The target is EutP, an ethanolamine utilization protein from Bacillota; the sequence used may be a single domain. Its site combines helices and loops, with a hydrophobic patch bordered by basic side chains.

Target sequence: MHDSKILLIGGVGTGKTTLKQALSDLPLIYQKTQALNFSEVFIDCPGEYLEIPRYYHVIIDLSHQVSEIWALQDATKTYLTYPPKFVRVFRKPVIGVITKIDLPQANLEAARSFLNNAGIAQPFYEISALHKKNIQILRTRIECLTK

Starting 68-residue minibinder: MMSEEERQQYIESLERQIRIVAAGIDFLLNLPTESRKEKDIIDQNALLLMELWSELVEQREKLKRENQ

Modelled complex:
């Protein structure tokens, strides 16, 4: 049985908390649902778990409780942090979200390459949670999952 | 205390190990499988290599952050 939750993964500082706050702050564009309870939508993975390899099985176990996984990639990161083909350990869809696209050191081409190396398929959602840029499509995706 | 030259040689050694482990992951995940049991064994071993890969990357980045 799928529940209507999303596992949010990403290393420390990739903007998971900021993204969740920005999504909950957006007004509804189509008012077909009265309430969206964001405390029940996301299962957070602490950023340290991605940086401590013995916790990978914990991430995999959490993924069984969700309908899809959002993998955050900081656009300013200059090296790979997801293992090659990491997506293959999950039995759920993995959606790539590139964050911090507003920062001057952002390198979208590198960020896309890093997600590709992890085996995550396009499209990638390129967003700035701080400035609420391009995040409405992700809000719509949540609303479709939770109906 | 590790010299700057020794630190750079260690970083280069870590980079070689990272490349070897990444190739191992690719090799395992491209093996043909005929049963669920075979796939589970391959996935378990690939996960261990992914864990090793991540530890090596963290060690490399830790060395890069040290001041000269």
């Amino acid at each position: 049985m799928h529940d209507s939750k999303i596992l949010l993964i990403g290393g420390v500082g990739t903007g998971k908390t900021t993204l969740k706050q920005a999504l909950s702050d957006l007004p509804l564009i189509y008012q077909k649902t009265q309430a969206l309870n964001f405390s029940e939508v996301f299962i957070d993975c602490p950023g340290e778990y991605l940086e401590i390899p013995r916790y990978y099985h914990v991430i995999i176990d959490l993924s069984h409780q969700v309908s899809e996984i959002w993998a955050l990639q900081d656009a300013t990161k200059t090296y790979l942090t997801y293992p090659p083909k990491f997506v293959r350990v999950f039995r759920k869809p993995v959606i790539g979200v590139i964050t911090k696209i507003d920062l001057p050191q952002a390198n979208l081409e590198a960020a896309r390459s890093f997600l590709n190396n992890a085996g995550i398929a396009q499209p990638f959602y390129e967003i700035s949670a701080l400035h609420k840029k391009n995040i409405q499509i992700l809000r719509t995706r949540i609303e479709c999952l939770t109906k | 205390m590790m010299s700057e030259e020794e630190r750079q040689q260690y970083i280069e050694s870590l980079e070689r190990q990272i490349r070897i482990v990444a190739a191992g992951i690719d090799f395992l995940l491209n093996l043909p499988t005929e049963s669920r049991k075979e796939k589970d064994i391959i996935d378990q071993n690939a996960l261990l290599l992914m864990e090793l890969w991540s530890e090596l990357v963290e060690q490399r980045e830790k060395l890069k952050r040290e001041n000269q």

The binder's second helix lies against target Pro53, Tyr56, Ile60, Phe86 and Val89 and the loop from Tyr79 to Pro84, and forms a salt bridge with Arg91. Its first helix meets target Pro84, Lys85 and Arg88. All structures and effects on binding are computed, and none has been measured. Each design is compared with the working design, the best one up to that point.

## Design 1: Met50 and Trp53

Changing methionine 50 to tryptophan and tryptophan 53 to leucine gives a design that ranks far below the start. Originally, Met50 rests against target Pro83, Phe86 and Val89, while Trp53 covers the target loop from Leu80 to Pro84. The variant cannot be placed reliably. A rigid indole may crowd the first site, and leucine may be too small for the second.

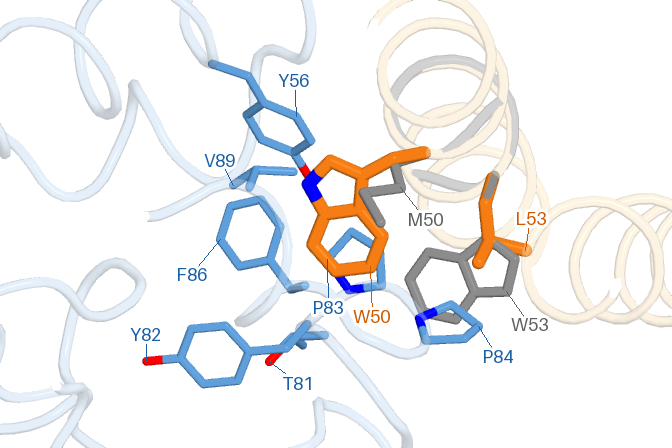
Methionine 50 to tryptophan and tryptophan 53 to leucine are overlaid on the earlier pose, with old side chains gray, new ones orange, and target residues, including Pro83, Pro84 and Phe86, blue. Only one of the repeated predictions is pictured each time, with dashes for its possible hydrogen bonds; the description keeps to bonds found in a majority of the models.

## Design 2: Leu29 and Ser54

With leucine 29 changed to methionine and serine 54 to asparagine, the binder is predicted to bind more weakly. Met29 keeps the contacts with target Lys85 and Arg88, including a backbone hydrogen bond to Arg88. Asn54 retains the hydrogen bond to target Tyr56 and, along with binder Met50, now leans on that residue. These contacts do not explain the decline.

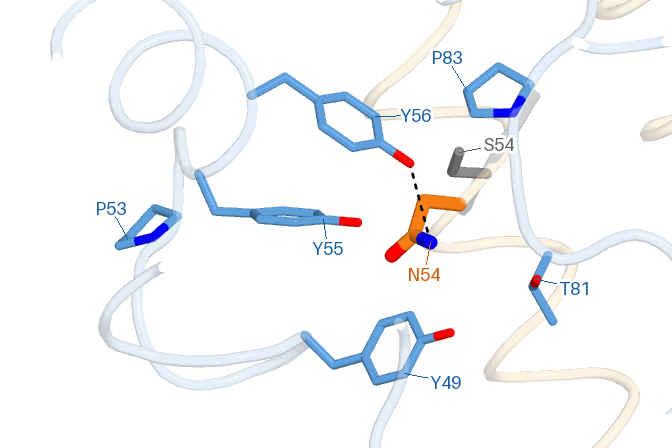
Serine 54 to asparagine is shown near target Pro53, Tyr56 and Pro83.

## Design 3: Asp40, Glu51 and Glu61

Aspartate 40 to glutamine, glutamate 51 to serine and glutamate 61 to leucine together rank much lower. Beforehand, binder Glu51 lies against target Pro53 and Tyr56, Glu61 meets target Tyr79, and Asp40 grazes target Arg91. No dependable model of the new complex emerges. Serine may be too short to replace glutamate's packing, and losing three acids may be unfavorable at a site with a basic rim.

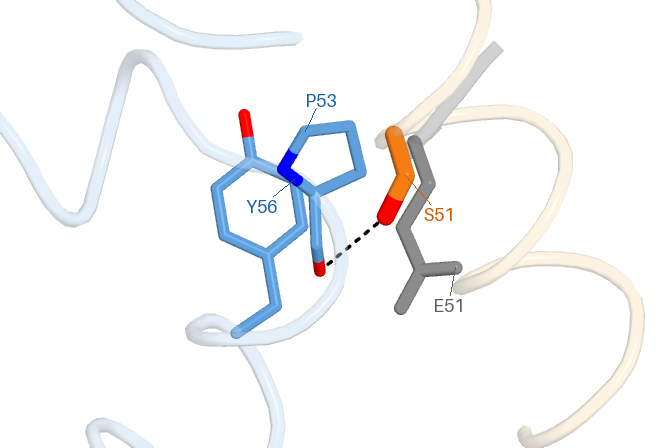
Glutamate 51 to serine appears beside target Pro53 and Tyr56.

## Design 4: Trp53 and Arg60

Changing tryptophan 53 to methionine and arginine 60 to leucine is predicted to weaken binding greatly. The variant's position on the target is uncertain. Since binder Arg60 only brushes target Tyr79, the likelier cause is removal of the broad indole from the target's Leu80 to Pro84 loop, which methionine, like leucine, probably cannot cover.

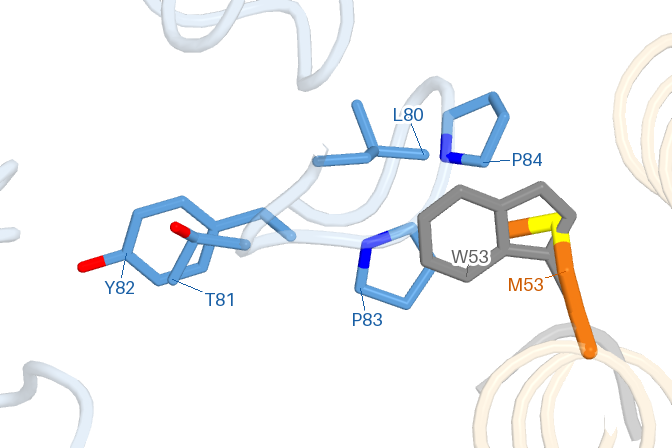
Tryptophan 53 to methionine is drawn with target Leu80 through Pro84.

## Design 5: Ser54 and Glu58

The combination of serine 54 to alanine and glutamate 58 to glutamine ranks higher and becomes the working design. Ala54 trades a hydrogen bond to target Tyr56 for nonpolar contact with Pro53 and Tyr56. Where Glu58 had no stable partner, Gln58 touches target Pro53 and hydrogen-bonds to the backbone of target Glu51. Its amide can donate a hydrogen bond, which a carboxylate cannot, though either change could account for the gain.

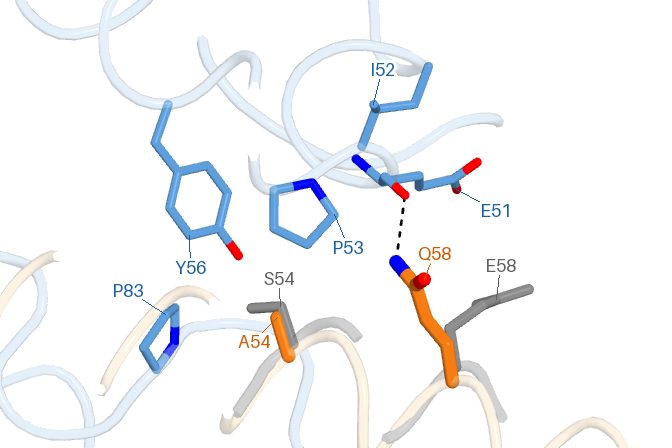
Serine 54 to alanine and glutamate 58 to glutamine are shown with target Glu51, Pro53 and Tyr56.

## Design 6: Met50, Glu51 and Glu61

A binder with methionine 50 changed to valine, glutamate 51 to valine and glutamate 61 to phenylalanine is predicted to bind far more weakly. The original residues reach the target's Phe86 patch, Pro53 and Tyr56, and Tyr79, respectively; their replacements cannot be located with confidence. Short, β-branched valines may both reach less far and destabilize the helix.

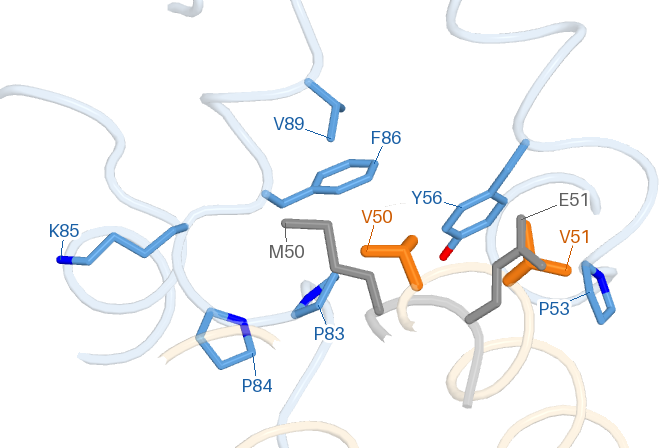
Methionine 50 to valine and glutamate 51 to valine appear with target Pro53, Tyr56, Phe86 and Val89.

## Design 7: Lys39, Ala54 and Gln58

Lysine 39 to arginine, alanine 54 to serine and glutamine 58 to glutamate lower the ranking. Position 39 stays near a positive target charge, now Arg88 instead of Arg91. Ser54 regains its hydrogen bond to target Tyr56 and still touches Pro53, but Glu58 loses glutamine's contacts. This supports the value of the Ala54 and Gln58 pair, although Arg39 may also contribute.

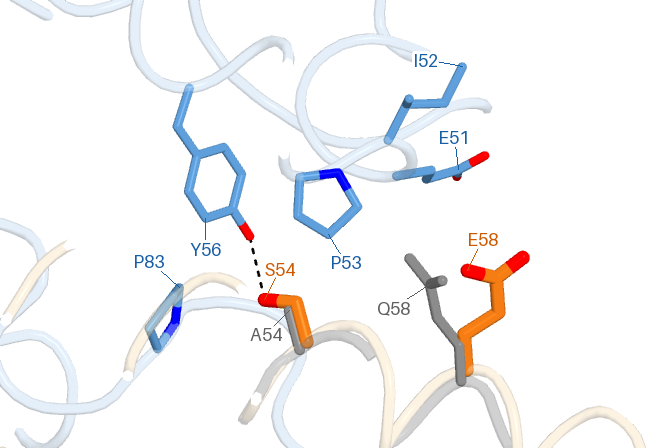
Alanine 54 to serine and glutamine 58 to glutamate are drawn near target Glu51, Pro53 and Tyr56.

## Design 8: Leu29, Glu55 and Arg65

Changing leucine 29 to phenylalanine, glutamate 55 to phenylalanine and arginine 65 to glutamate leaves predicted binding about the same, and the changes are not kept. Phe29 meets target Lys85 and Arg88 as leucine does. Phe55 makes less contact with target Pro53 than glutamate, and Glu65 loses a marginal contact with target Tyr79. The changes may be individually tolerated or may offset one another.

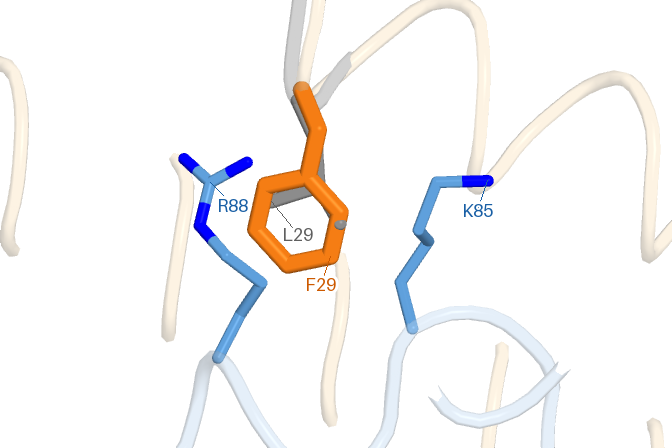
Leucine 29 to phenylalanine is shown with target Lys85 and Arg88.

## Design 9: Met50 and Glu55

The design with methionine 50 changed to glycine and glutamate 55 to arginine ranks far lower. It yields no trustworthy bound structure. Glycine removes the side chain that meets target Pro83, Lys85, Phe86 and Val89, and may loosen the helix. Arginine also reverses the charge of a position that rested on target Pro53.

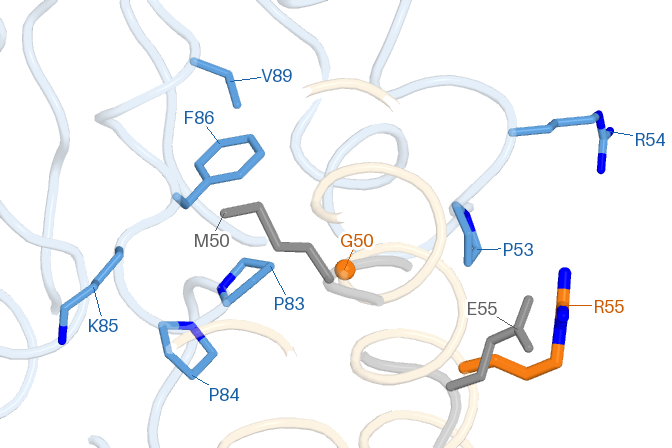
Methionine 50 to glycine and glutamate 55 to arginine appear with target Pro53, Arg54, Pro83 and Phe86.

## Design 10: Ala22 and Gln58

For alanine 22 to glutamate with glutamine 58 to asparagine, the prediction is weaker binding. Glu22 makes fuller contact with target Pro84 than alanine does. Asn58 keeps the hydrogen bond to the backbone of target Glu51, but both it and binder Glu55 lose contact with target Pro53. Glutamine's extra methylene may allow bonding and packing at once.

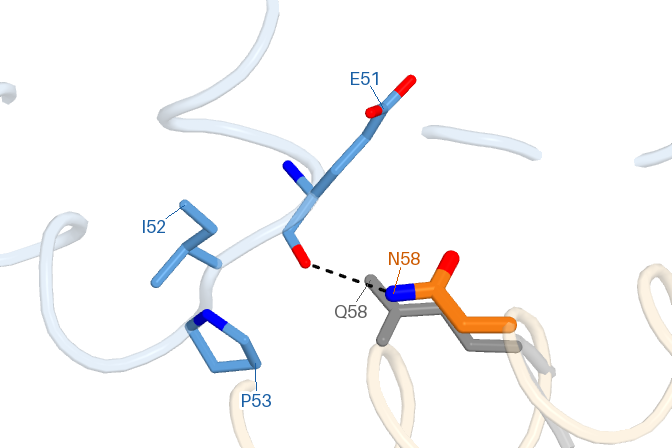
Glutamine 58 to asparagine is drawn beside target Glu51, Ile52 and Pro53.

## Design 11: Leu29 and Glu61

Leucine 29 to isoleucine, paired with glutamate 61 to aspartate, ranks lower. Ile29 still meets target Lys85 and Arg88, whereas the shorter Asp61 scarcely reaches target Tyr79. Binder Val57 also loses Tyr79, and Trp53 loses target Thr81, suggesting a looser fit along the loop.

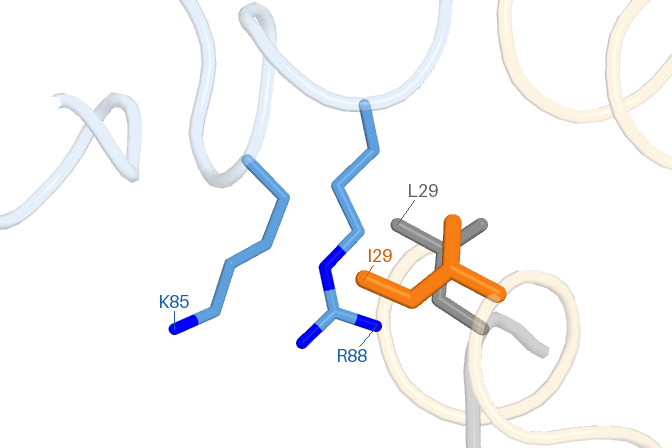
Leucine 29 to isoleucine appears next to target Lys85 and Arg88.

## Design 12: Gln9, Met50 and Glu51

With glutamine 9 changed to alanine, methionine 50 to glutamine and glutamate 51 to glutamine, binding is predicted to be much weaker. The new contacts cannot be assigned reliably. Gln9 has no lasting target contact to lose, while binder Glu51 had rested on target Pro53 and Tyr56. Glutamine approximates methionine in length, so its polarity may be the difficulty against target Phe86 and Val89.

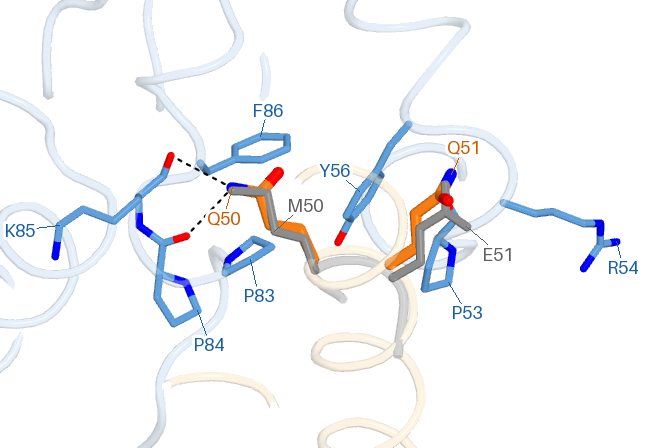
Methionine 50 to glutamine and glutamate 51 to glutamine are shown with target Pro53, Tyr56, Pro83 and Phe86.

## Design 13: Glu61 and Arg65

Changing glutamate 61 to methionine and arginine 65 to tyrosine gives a lower rank. Met61 preserves contact with target Tyr79, but Tyr65 loses arginine's faint contact with it. As in design 11, binder Trp53 and Val57 lose target Thr81 and Tyr79, respectively, so this end of the helix may influence how the loop is seated.

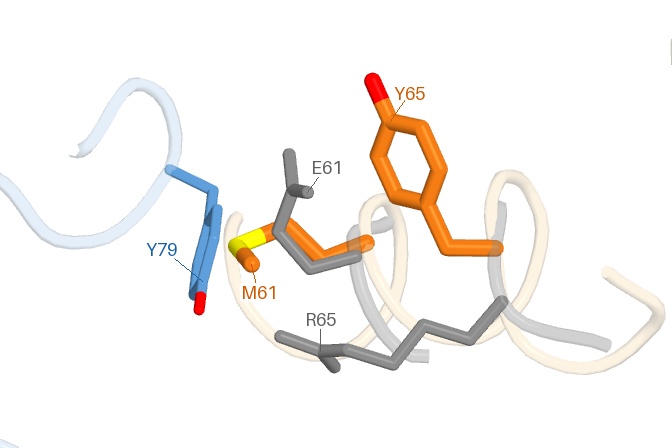
Glutamate 61 to methionine and arginine 65 to tyrosine are drawn with target Tyr79.

## Design 14: Asn30, Arg36 and Asn67

The binder carrying asparagine 30 to serine, arginine 36 to glutamate and asparagine 67 to glycine is predicted to bind more tightly, and all three changes enter the working design. None of these positions contacts the target consistently, before or after, so direct contacts offer no explanation. The charge reversal at 36 may suit the site's basic rim at longer range.

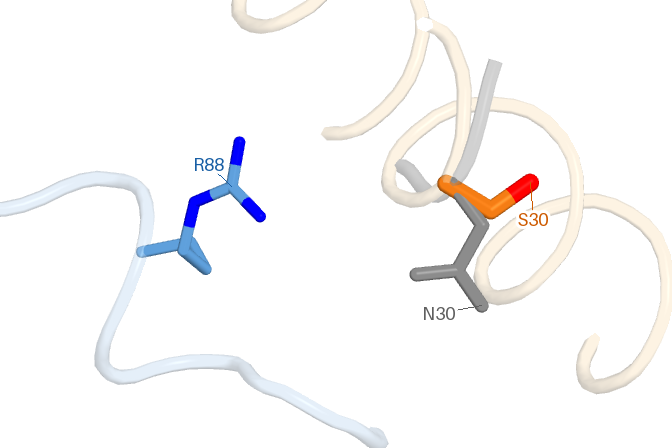
Asparagine 30 to serine is shown with target Arg88.

## Design 15: Ile25 and Arg60

Isoleucine 25 to methionine with arginine 60 to lysine ranks far below the new working design. Met25 still meets target Pro84, and Lys60 gives up only a glancing contact with target Tyr79. However, binder Trp53 again loses target Thr81, and Val57 loses Tyr79. The fit along the loop may be disturbed, though the contacts do not account for so large a drop.

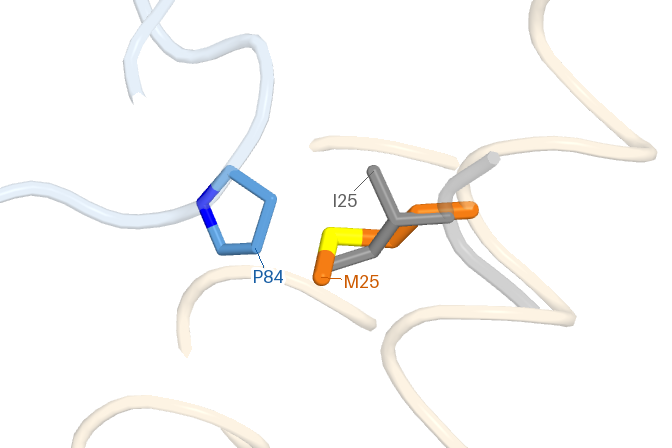
Isoleucine 25 to methionine appears beside target Pro84.

## Design 16: Ile25, Leu47 and Glu51

Changing isoleucine 25 to valine, leucine 47 to isoleucine and glutamate 51 to phenylalanine gives much weaker predicted binding. Val25 keeps target Pro84, and Phe51 keeps target Pro53 and Tyr56. Ile47 touches target Val89 in place of leucine's partners, Tyr56 and Ile60, and binder Glu55 loses target Pro53. Side-chain shape at 47 may therefore matter as well as hydrophobicity, although its effect is not isolated.

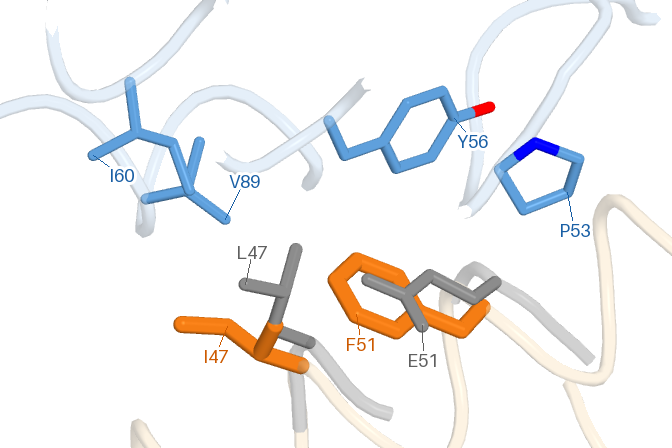
Leucine 47 to isoleucine and glutamate 51 to phenylalanine are drawn with target Pro53, Tyr56, Ile60 and Val89.

## Design 17: Leu29 and Asp43

Leucine 29 to phenylalanine together with aspartate 43 to valine ranks higher, and both changes are kept. Phe29 lies against target Lys85 and Arg88, without the earlier backbone hydrogen bond. Val43 exchanges a salt bridge with target Arg91 for hydrophobic contact with Val89, while binder Glu36 takes up pairing with Arg91. The binder plausibly extends its nonpolar surface while keeping that charge matched. Phe29 was part of the neutral design 8, which points toward Val43 without proving it responsible.

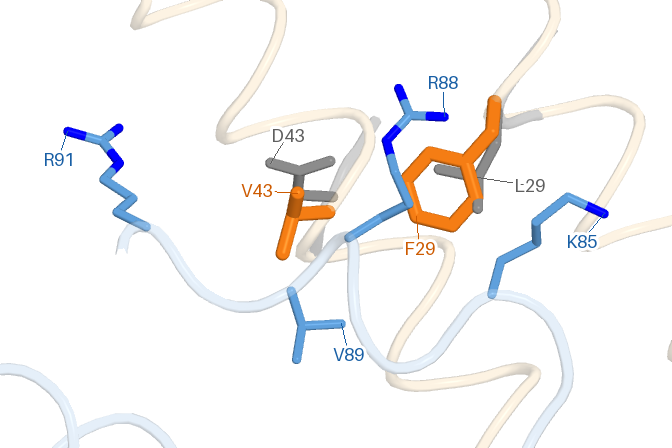
Leucine 29 to phenylalanine and aspartate 43 to valine are shown with target Lys85, Arg88, Val89 and Arg91.

## The final design and what the predictions favor

Design 17 is the best overall and ranks far higher than the start. It carries the new residues Phe29, Ser30, Glu36, Val43, Ala54, Gln58 and Gly67, and its interface is modeled with confidence.

Final sequence: MMSEEERQQYIESLERQIRIVAAGIDFLFSLPTESEKEKDIIVQNALLLMELWAELVQQREKLKREGQ

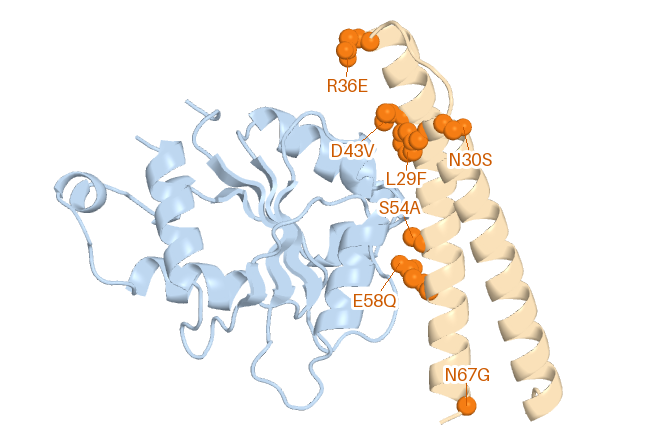
The whole final complex is shown with the target pale blue, the binder pale orange, and side chains that differ from the start as orange spheres.

Because every design combines changes, preferences at single positions are inferences. The predictions favor a hydrophobic core on the binder's second helix: flexible Met50 against target Pro83, Phe86 and Val89, broad aromatic Trp53 across target Leu80 to Pro84, and Leu47 against target Tyr56 and Ile60. Small nonpolar residues extend it, with Val43 on target Val89 and Ala54 on target Pro53. Gln58 supplies an amide for the backbone of target Glu51.

Around this core, they favor binder Ile25 on target Pro84, leucine or phenylalanine at 29 along target Lys85 and Arg88, and binder Val57 and Glu61 at target Tyr79. Acidic binder residues match the basic rim, with Asp26 paired to target Lys85, and Glu36 and Asp40 to target Arg91.

The changes to avoid on this evidence are bulkier, shorter or polar replacements for Met50, smaller ones for Trp53, and any that draw the binder away from target Tyr79, Thr81 or Pro53. Every design that alters binder Ile25, Leu47, Glu51 or Glu61 also ranks lower, even when the replacement is chemically similar.